Q: The target is a BrnT family toxin from Pseudomonadota: MDVRYELNGLSFVWDARKASINPLRHDGITFEQAATVFFDPLFRLVDASRHDEARDAVIGYDATARLLFVVHIERSDEVIRLISARRATQEERRTHEHS

The starting minibinder is: MGIFRVLKSYEEYLLKRLDKDSKELFKKYVKRLEKLVKKFEDKHPDLFPRFRWKLARNVRKNKDDPDKILKNFIKIFEKLEKEILSQ

A model of the two together, with the target as the first chain:
């Protein structure tokens, strides 16, 4: 079942089951926290495509200053579908800090 | 604030890759967007973050097609302008 979430003028959607599982698999990170990453003025976008499905990841700090890697899809210019969220790896952090 | 940083990345990418007429068109719209941001950003706290995301994504998703980046930039600007002026 899809959950719709609005934050600061951006619209997000996610699967409720994936949202309930994500914090269990990824250091307590919720999709609400992941949405805040899209407002980090220094965010970076990287390719996260799998097979033939076009996906991106945003790398940036959430509202609690945790550096996250947030996989998402935006097929239209209106809604961002969150897929998963995790802490950035040490290498992703090093690359982000040198940018 | 954030929109001006995104505009810098547009300038760094597009000014090296567009022809002369397209560069002039781009610069014209940048000036118009900067005026809108300066005048209206504080009055529309939800609108400008949404458009900052759209602008940033356009460059990242289309990095091999500078003409498409310019075309989409103009469309995004025109939509923002319409939303502001309809207030």
């Amino acid at each position: 079942m899809d959950v719709r979430y609005e934050l600061n003028g951006l619209s997000f959607v996610w699967d409720a089951r994936k949202a309930s599982i994500n914090p269990l698999r990824h250091d307590g990170i919720t999709f609400e926290q992941a949405a805040t990453v899209f407002f980090d003025p220094l965010f970076r976008l990287v390719d996260a495509s799998r097979h033939d499905e076009a996906r991106d990841a945003v790398i940036g700090y959430d509202a609690t200053a945790r550096l996250l890697f947030v996989v998402h899809i935006e097929r239209s210019d209106e809604v961002i579908r969150l897929i998963s969220a995790r802490r950035a790896t040490q290498e992703e952090r090093r690359t982000h800090e040198h940018s | 604030m954030g929109i001006f940083r995104v505009l810098k990345s547009y300038e760094e990418y597009l000014l090296k890759r567009l022809d002369k007429d397209s560069k002039e068109l781009f610069k014209k719209y940048v000036k118009r967007l900067e005026k809108l941001v300066k005048k209206f950003e504080d009055k529309h706290p939800d609108l400008f973050p949404r458009f900052r995301w759209k602008l940033a994504r356009n460059v990242r998703k289309n990095k091999d097609d500078p003409d498409k980046i310019l075309k989409n930039f103009i469309k995004i600007f025109e939509k923002l302008e319409k939303e502001i002026l309809s207030q």

A: All structures and binding outcomes here are computed, not measured.

Q: What do R5→Y and S9→D, in the binder's first helix, do together?

A: They give a predicted gain, and this mutant becomes the incumbent, the design to beat. R5 lies against target L42, whereas Y5 covers both L42 and P41, a nonpolar patch that may suit an aromatic ring. Position 9 has no lasting contact either way in this comparison. Neither substitution can be credited separately.

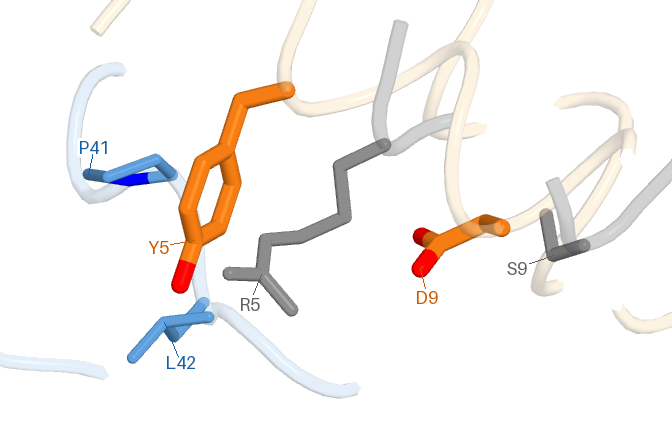
R5→Y and S9→D with target P41 and L42, showing old side chains in gray, new ones in orange and target residues in blue. The close-ups each come from a single predicted structure, whose polar contacts are dashed; a bond that most other predictions lack is treated as absent in the text.

Q: And P49→N, in the binder's third helix?

A: Predicted affinity is higher, so N49 is carried forward. Proline only rests against target N8. Asparagine hydrogen-bonds to the N8 backbone and lies against target F39. Its short amide side chain offers a hydrogen-bond donor that proline lacks, a plausible source of the gain.

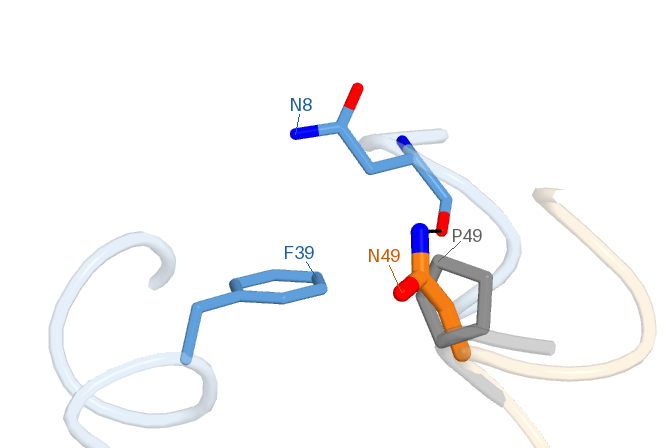
P49→N with target N8 and F39.

Q: How do K54→R and R60→H fare, further along that helix?

A: The pair is predicted to stabilize the complex, and both join the incumbent. K54 hydrogen-bonds to the backbone of target D77, while R54 forms a salt bridge with target E78. R60 reaches the backbone of target P41 and F43; H60 instead settles on the strand residues L45 and V46 and hydrogen-bonds to target D56. Either new arrangement could help, although binder Y5 loses touch with P41.

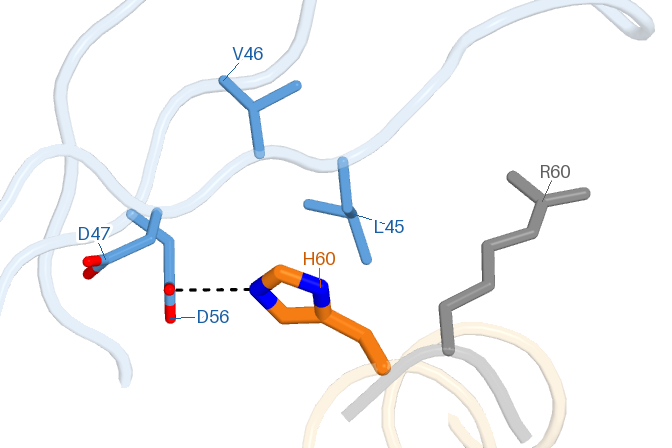
R60→H with target L45, V46, D47 and D56, the old binder laid onto the new pose.

Q: What about H60→Y?

A: Predicted affinity is about the same, and the incumbent keeps H60. Tyrosine preserves the contacts with target L45, V46 and D56 and adds hydrogen bonds to the backbone of V46 and D47. Those extras bring no clear benefit, but both polar rings seem to suit this mix of nonpolar surface and carboxylate.

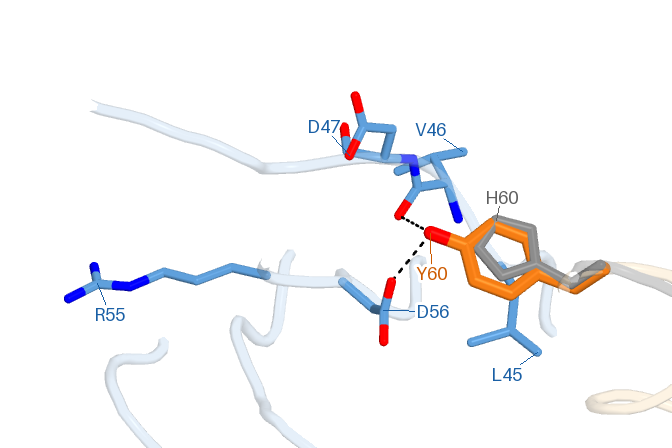
H60→Y with target L45, V46, D47, R55 and D56.

Q: Suppose D46→N, in the third helix, comes with H60→A?

A: That is a predicted loss, so neither is kept. Binder N46 sits against target N8 and G9 just as aspartate does. Alanine still touches target L45 but no longer reaches V46 or D56, and the salt bridge from binder R54 to target E78 disappears. Losing the ring is a likely cost, though removing the charge at 46 may also matter.

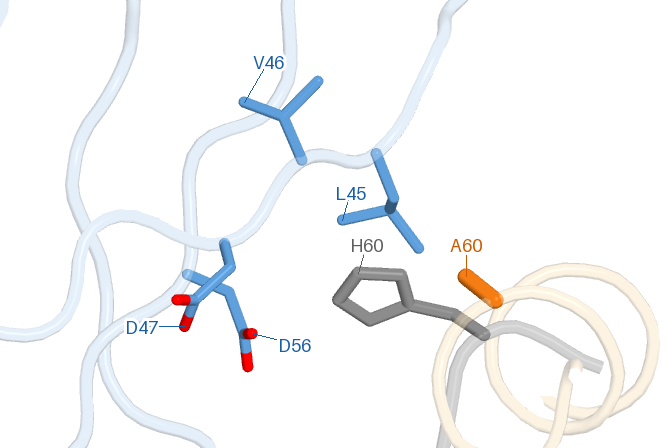
H60→A with target L45, V46, D47 and D56.

Q: What happens with D19→P, in a binder loop?

A: It is predicted to improve binding and enters the incumbent. Neither residue makes a persistent contact with the target, so the contacts do not explain the gain. Proline restricts backbone motion and might steady the loop, but that is conjecture.

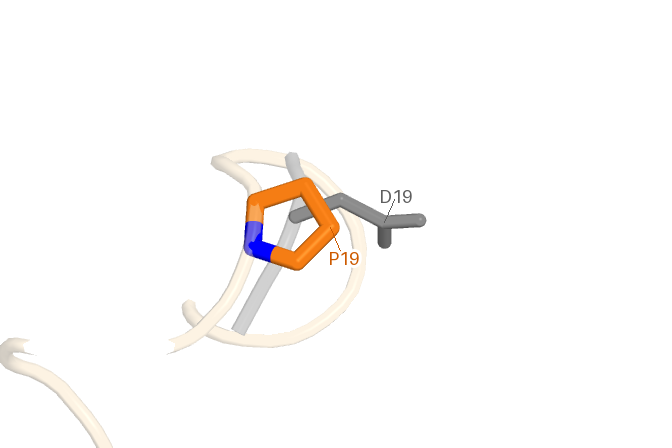
D19→P, with no target residue close enough to be drawn.

Q: How about E12→K in the first helix with K38→E in the second?

A: The prediction hardly moves, and the incumbent stands. These opposite charge reversals leave the binder's net charge unchanged, and neither position engages the target before or after. Binder R50 slips off target L10 without evident cost.

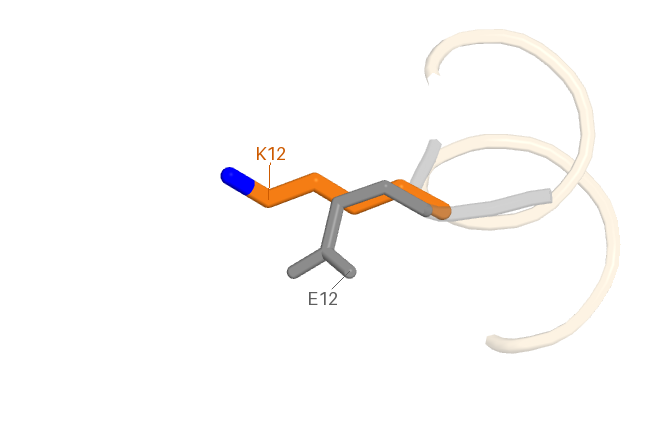
E12→K, with no target residue close enough to be drawn.

Q: What does D46→V do alongside R54→A?

A: The result is a large predicted loss, and the mutant is dropped. Valine stays against target N8 and G9, but alanine cannot replace the arginine's salt bridge to target E78. Binder W53 also loses its hydrogen bond and packing with target E74, and R50 leaves L10. The disturbance seems to spread along the helix, and either substitution could be responsible.

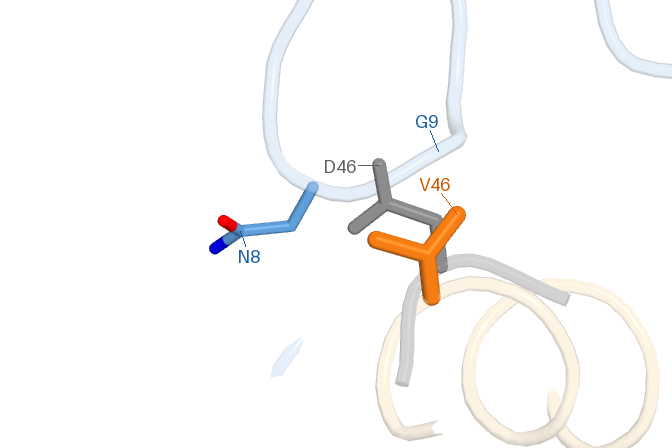
D46→V with target N8 and G9.

Q: And K61→H, in the third helix?

A: There is no clear change in predicted affinity, so K61 stays. The lysine has no regular partner in the incumbent, and histidine merely grazes target D56, perhaps too lightly to matter. Binder R50 again loses contact with target L10.

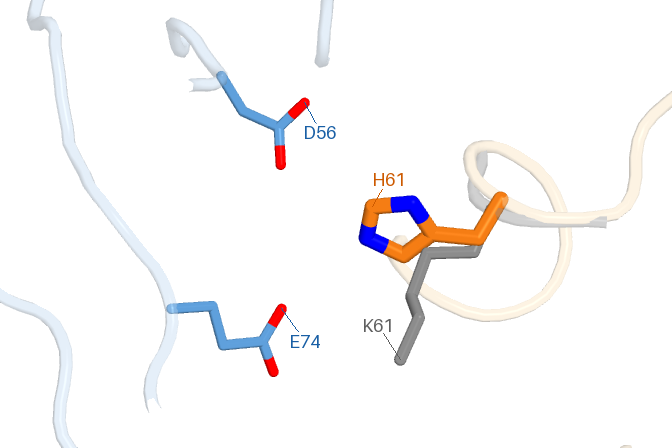
K61→H with target D56 and E74.

Q: What if K61→H is paired with L25→I, in the second helix?

A: Predicted binding is again level with the incumbent, which remains in place. Neither leucine nor isoleucine at 25 engages the target. H61 now hydrogen-bonds to target E74, while binder R50 leaves L10. An added hydrogen bond in a model does not guarantee a better outcome.

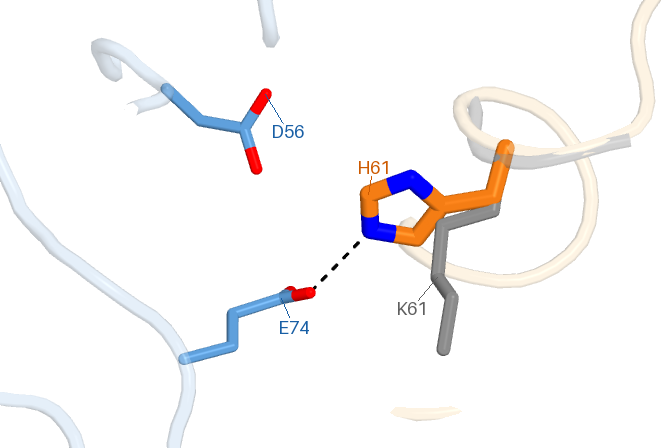
K61→H with target D56 and E74.

Q: How do the neighboring substitutions N49→I and R50→M turn out?

A: Predicted affinity is much lower, and both are discarded. N49 and R50 hydrogen-bond to the backbone of target N8 and G9, respectively. Their nonpolar replacements cannot, and instead both lean on target L10, with I49 also on F39 and M50 on E78. Binder W53 loses target E74, and a salt bridge that the incumbent shows between binder D9 and target R44 goes too. This target loop appears to need polar partners for its backbone.

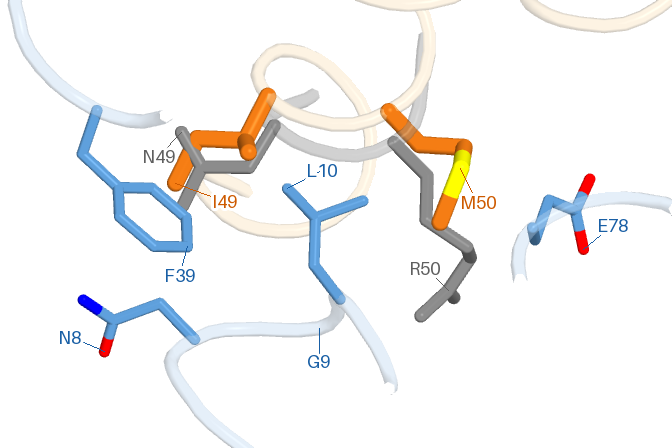
N49→I and R50→M with target N8, G9, L10, F39 and E78.

Q: What about D46→S with R54→N?

A: They are predicted to impair binding, so the incumbent is unchanged. Serine only brushes target N8 and G9, and the shorter, neutral asparagine scarcely reaches target E78. Binder K79 picks up a salt bridge to E78, but that apparently does not make up for the weakened contacts.

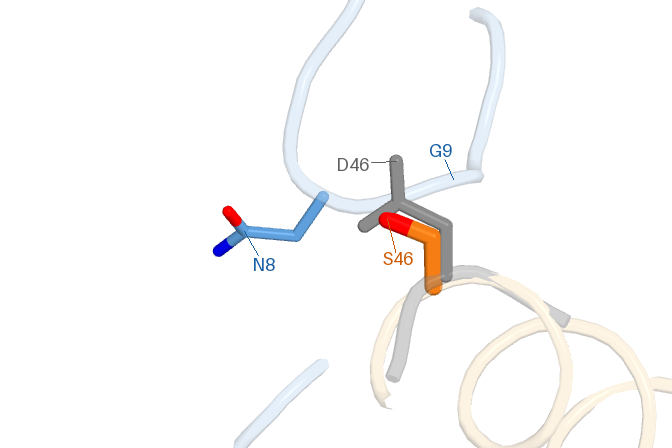
D46→S with target N8 and G9.

Q: What does A56→L do, in the binder's third helix?

A: It is predicted to destabilize the complex, and alanine stays. Both side chains lie against target F43. With leucine, binder Y5 regains target P41, but D9 loses its salt bridge to target R44 and R50 leaves L10. The space beside F43 may be snug enough that extra bulk shifts the binder.

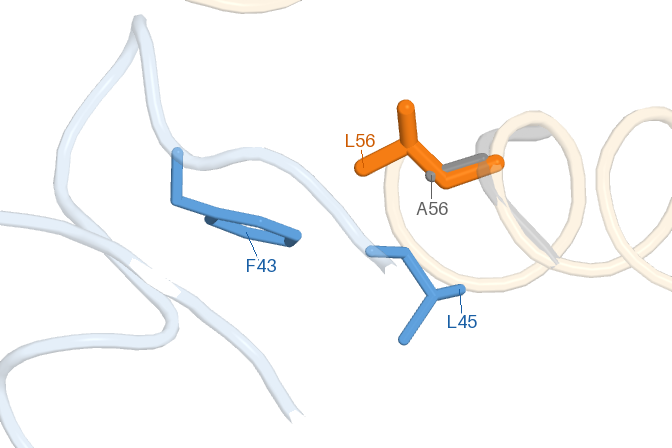
A56→L with target F43 and L45.

Q: Is anything different with R54→K and R57→K?

A: Yes, predicted affinity is lower, and the arginines remain. K54 still pairs with target E78 and K57 with target E74, but the salt bridge from R57 to target D56 is gone. Positive charge alone seems insufficient: arginine's broad guanidinium group can span carboxylates more readily than lysine's amine. The two positions' shares of the loss are unknown.

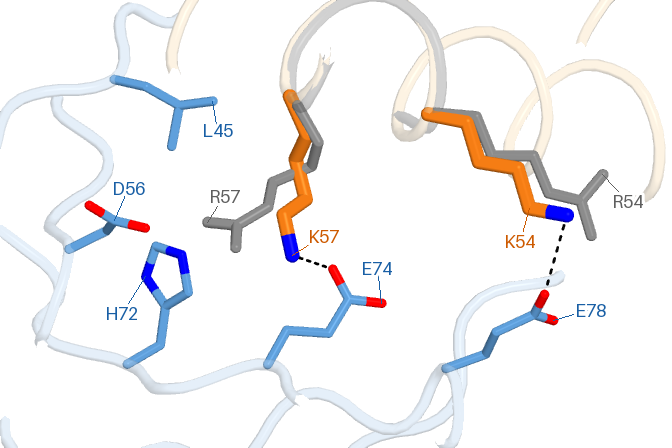
R54→K and R57→K with target L45, D56, H72, E74 and E78.

Q: And N49→Q together with H60→L?

A: A large predicted loss follows, and neither is adopted. The longer glutamine keeps target F39 but misses the hydrogen bond to the N8 backbone. Leucine covers target L45, V46 and D56 but cannot hydrogen-bond to the aspartate. Binder K61 gains a salt bridge to D56, while D9 loses target R44 and R50 loses L10. Each substitution removes a polar anchor, so both may contribute.

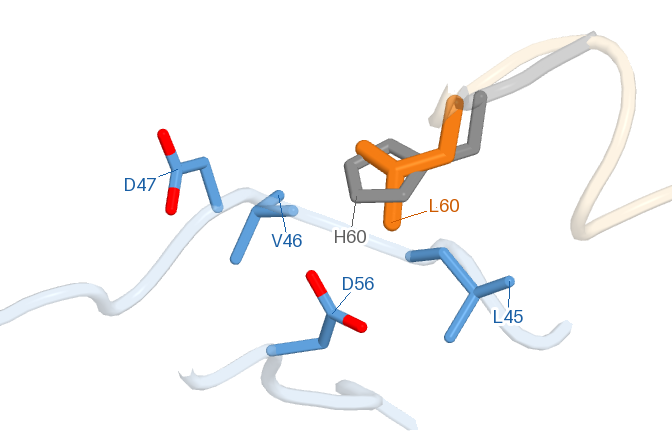
H60→L with target L45, V46, D47 and D56.

Q: How does G2→I, in the first helix, fare with D46→Y?

A: The mutant is predicted to impair binding and is set aside. Isoleucine makes fuller contact with target P41 than glycine does, binder Y5 also reaches P41, and Y46 stays against target N8 and G9. These contacts do not account for the loss. Giving up the aspartate may matter, but its effect is not isolated.

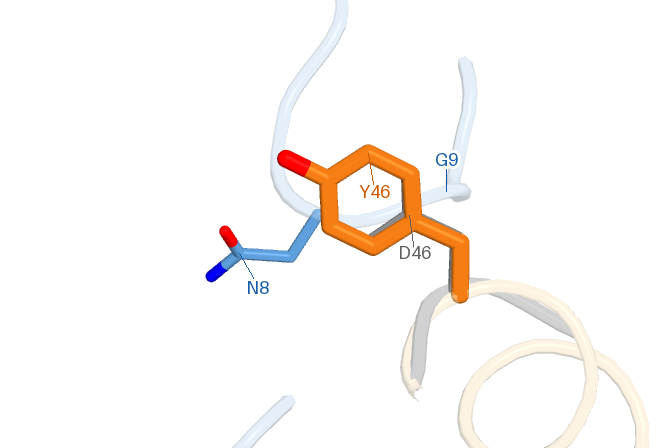
D46→Y with target N8 and G9.

Q: What happens when E12→K and K61→H are combined?

A: This is a predicted gain, and the mutant takes over as incumbent. H61 hydrogen-bonds to target D56, where K61 has no stable partner. Position 12 still makes no lasting contact, though a more positive binder might suit the acidic target. K61→H alone leaves the prediction level, as does E12→K with K38→E, so the benefit may depend on the combination.

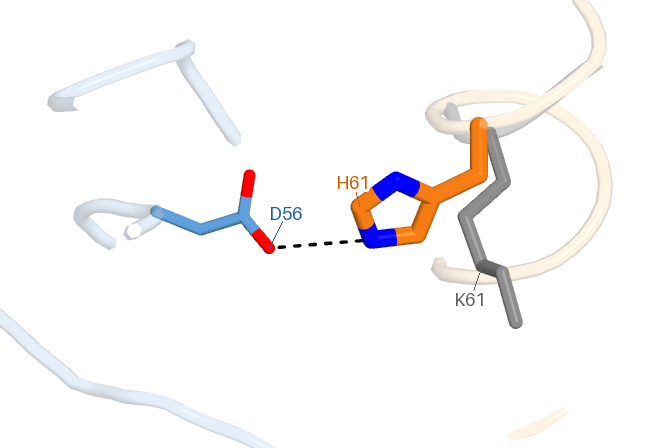
K61→H with target D56.

Q: And D46→E with R57→F?

A: Predicted affinity is lower, so the incumbent holds. Glutamate keeps both the negative charge and the contact with target N8 and G9. Phenylalanine lies against target E74 but cannot form the arginine's salt bridge, a plausible cost on this acidic surface. Binder R52 also trades packing against target P41 for a hydrogen bond to the F38 backbone.

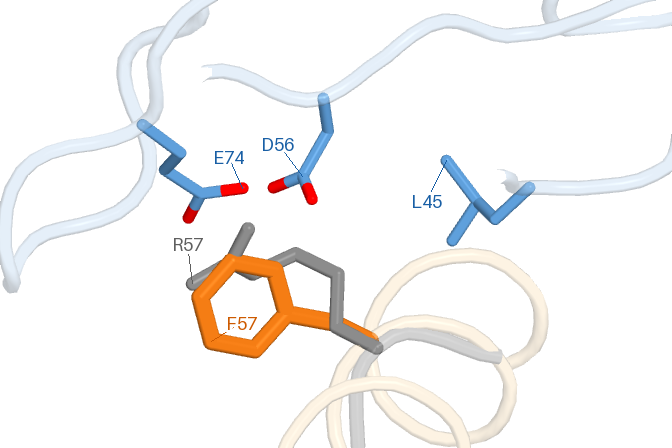
R57→F with target L45, D56 and E74.

Q: Which design comes out best overall?

A: The one carrying R5→Y, S9→D, E12→K, D19→P, P49→N, K54→R, R60→H and K61→H. It shows a large predicted gain over the start, and its interface is modelled with confidence.

Its sequence is: MGIFYVLKDYEKYLLKRLPKDSKELFKKYVKRLEKLVKKFEDKHPDLFNRFRWRLARNVHHNKDDPDKILKNFIKIFEKLEKEILSQ

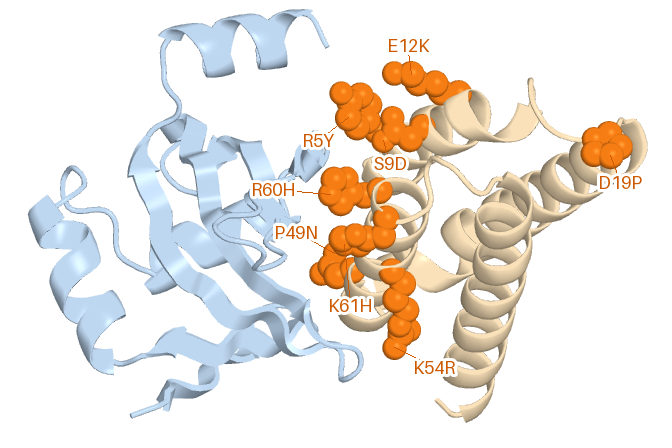
The final complex, with the target in pale blue, the binder in pale orange and side chains that differ from the start as orange spheres.

Q: What does this target want from a binder?

A: The predictions favor a helix with a nonpolar center and well-placed polar side chains around it. Binder W53, never substituted, sits among target L10, F38, F43, L45, H72, E74 and I80. Beside it, a small A56 fits against target F43, and R52 hydrogen-bonds to the backbone of target D40 and P41.

At one end, the predictions favor hydrogen-bond donors, N49 and R50, for the backbone of target N8 and G9. Binder D46 lies alongside, and every mutant replacing it is predicted to bind worse, though each carries a second substitution. The target's acidic residues appear to suit R54 at E78, R57 at E74, and a polar ring, histidine or tyrosine, at binder position 60 near L45, V46 and D56.

Binder H61 also reaches D56, with a predicted benefit only alongside K12. From the first helix, Y5 covers target L42 and R44, and D9 pairs with R44. Away from the interface, proline is favored at 19.

The predictions disfavor extra bulk at binder position 56. With the caution that these substitutions come in pairs, they also argue against nonpolar residues at 49 and 50, a longer amide at 49, replacing the arginines at 54 and 57, and alanine or leucine at 60.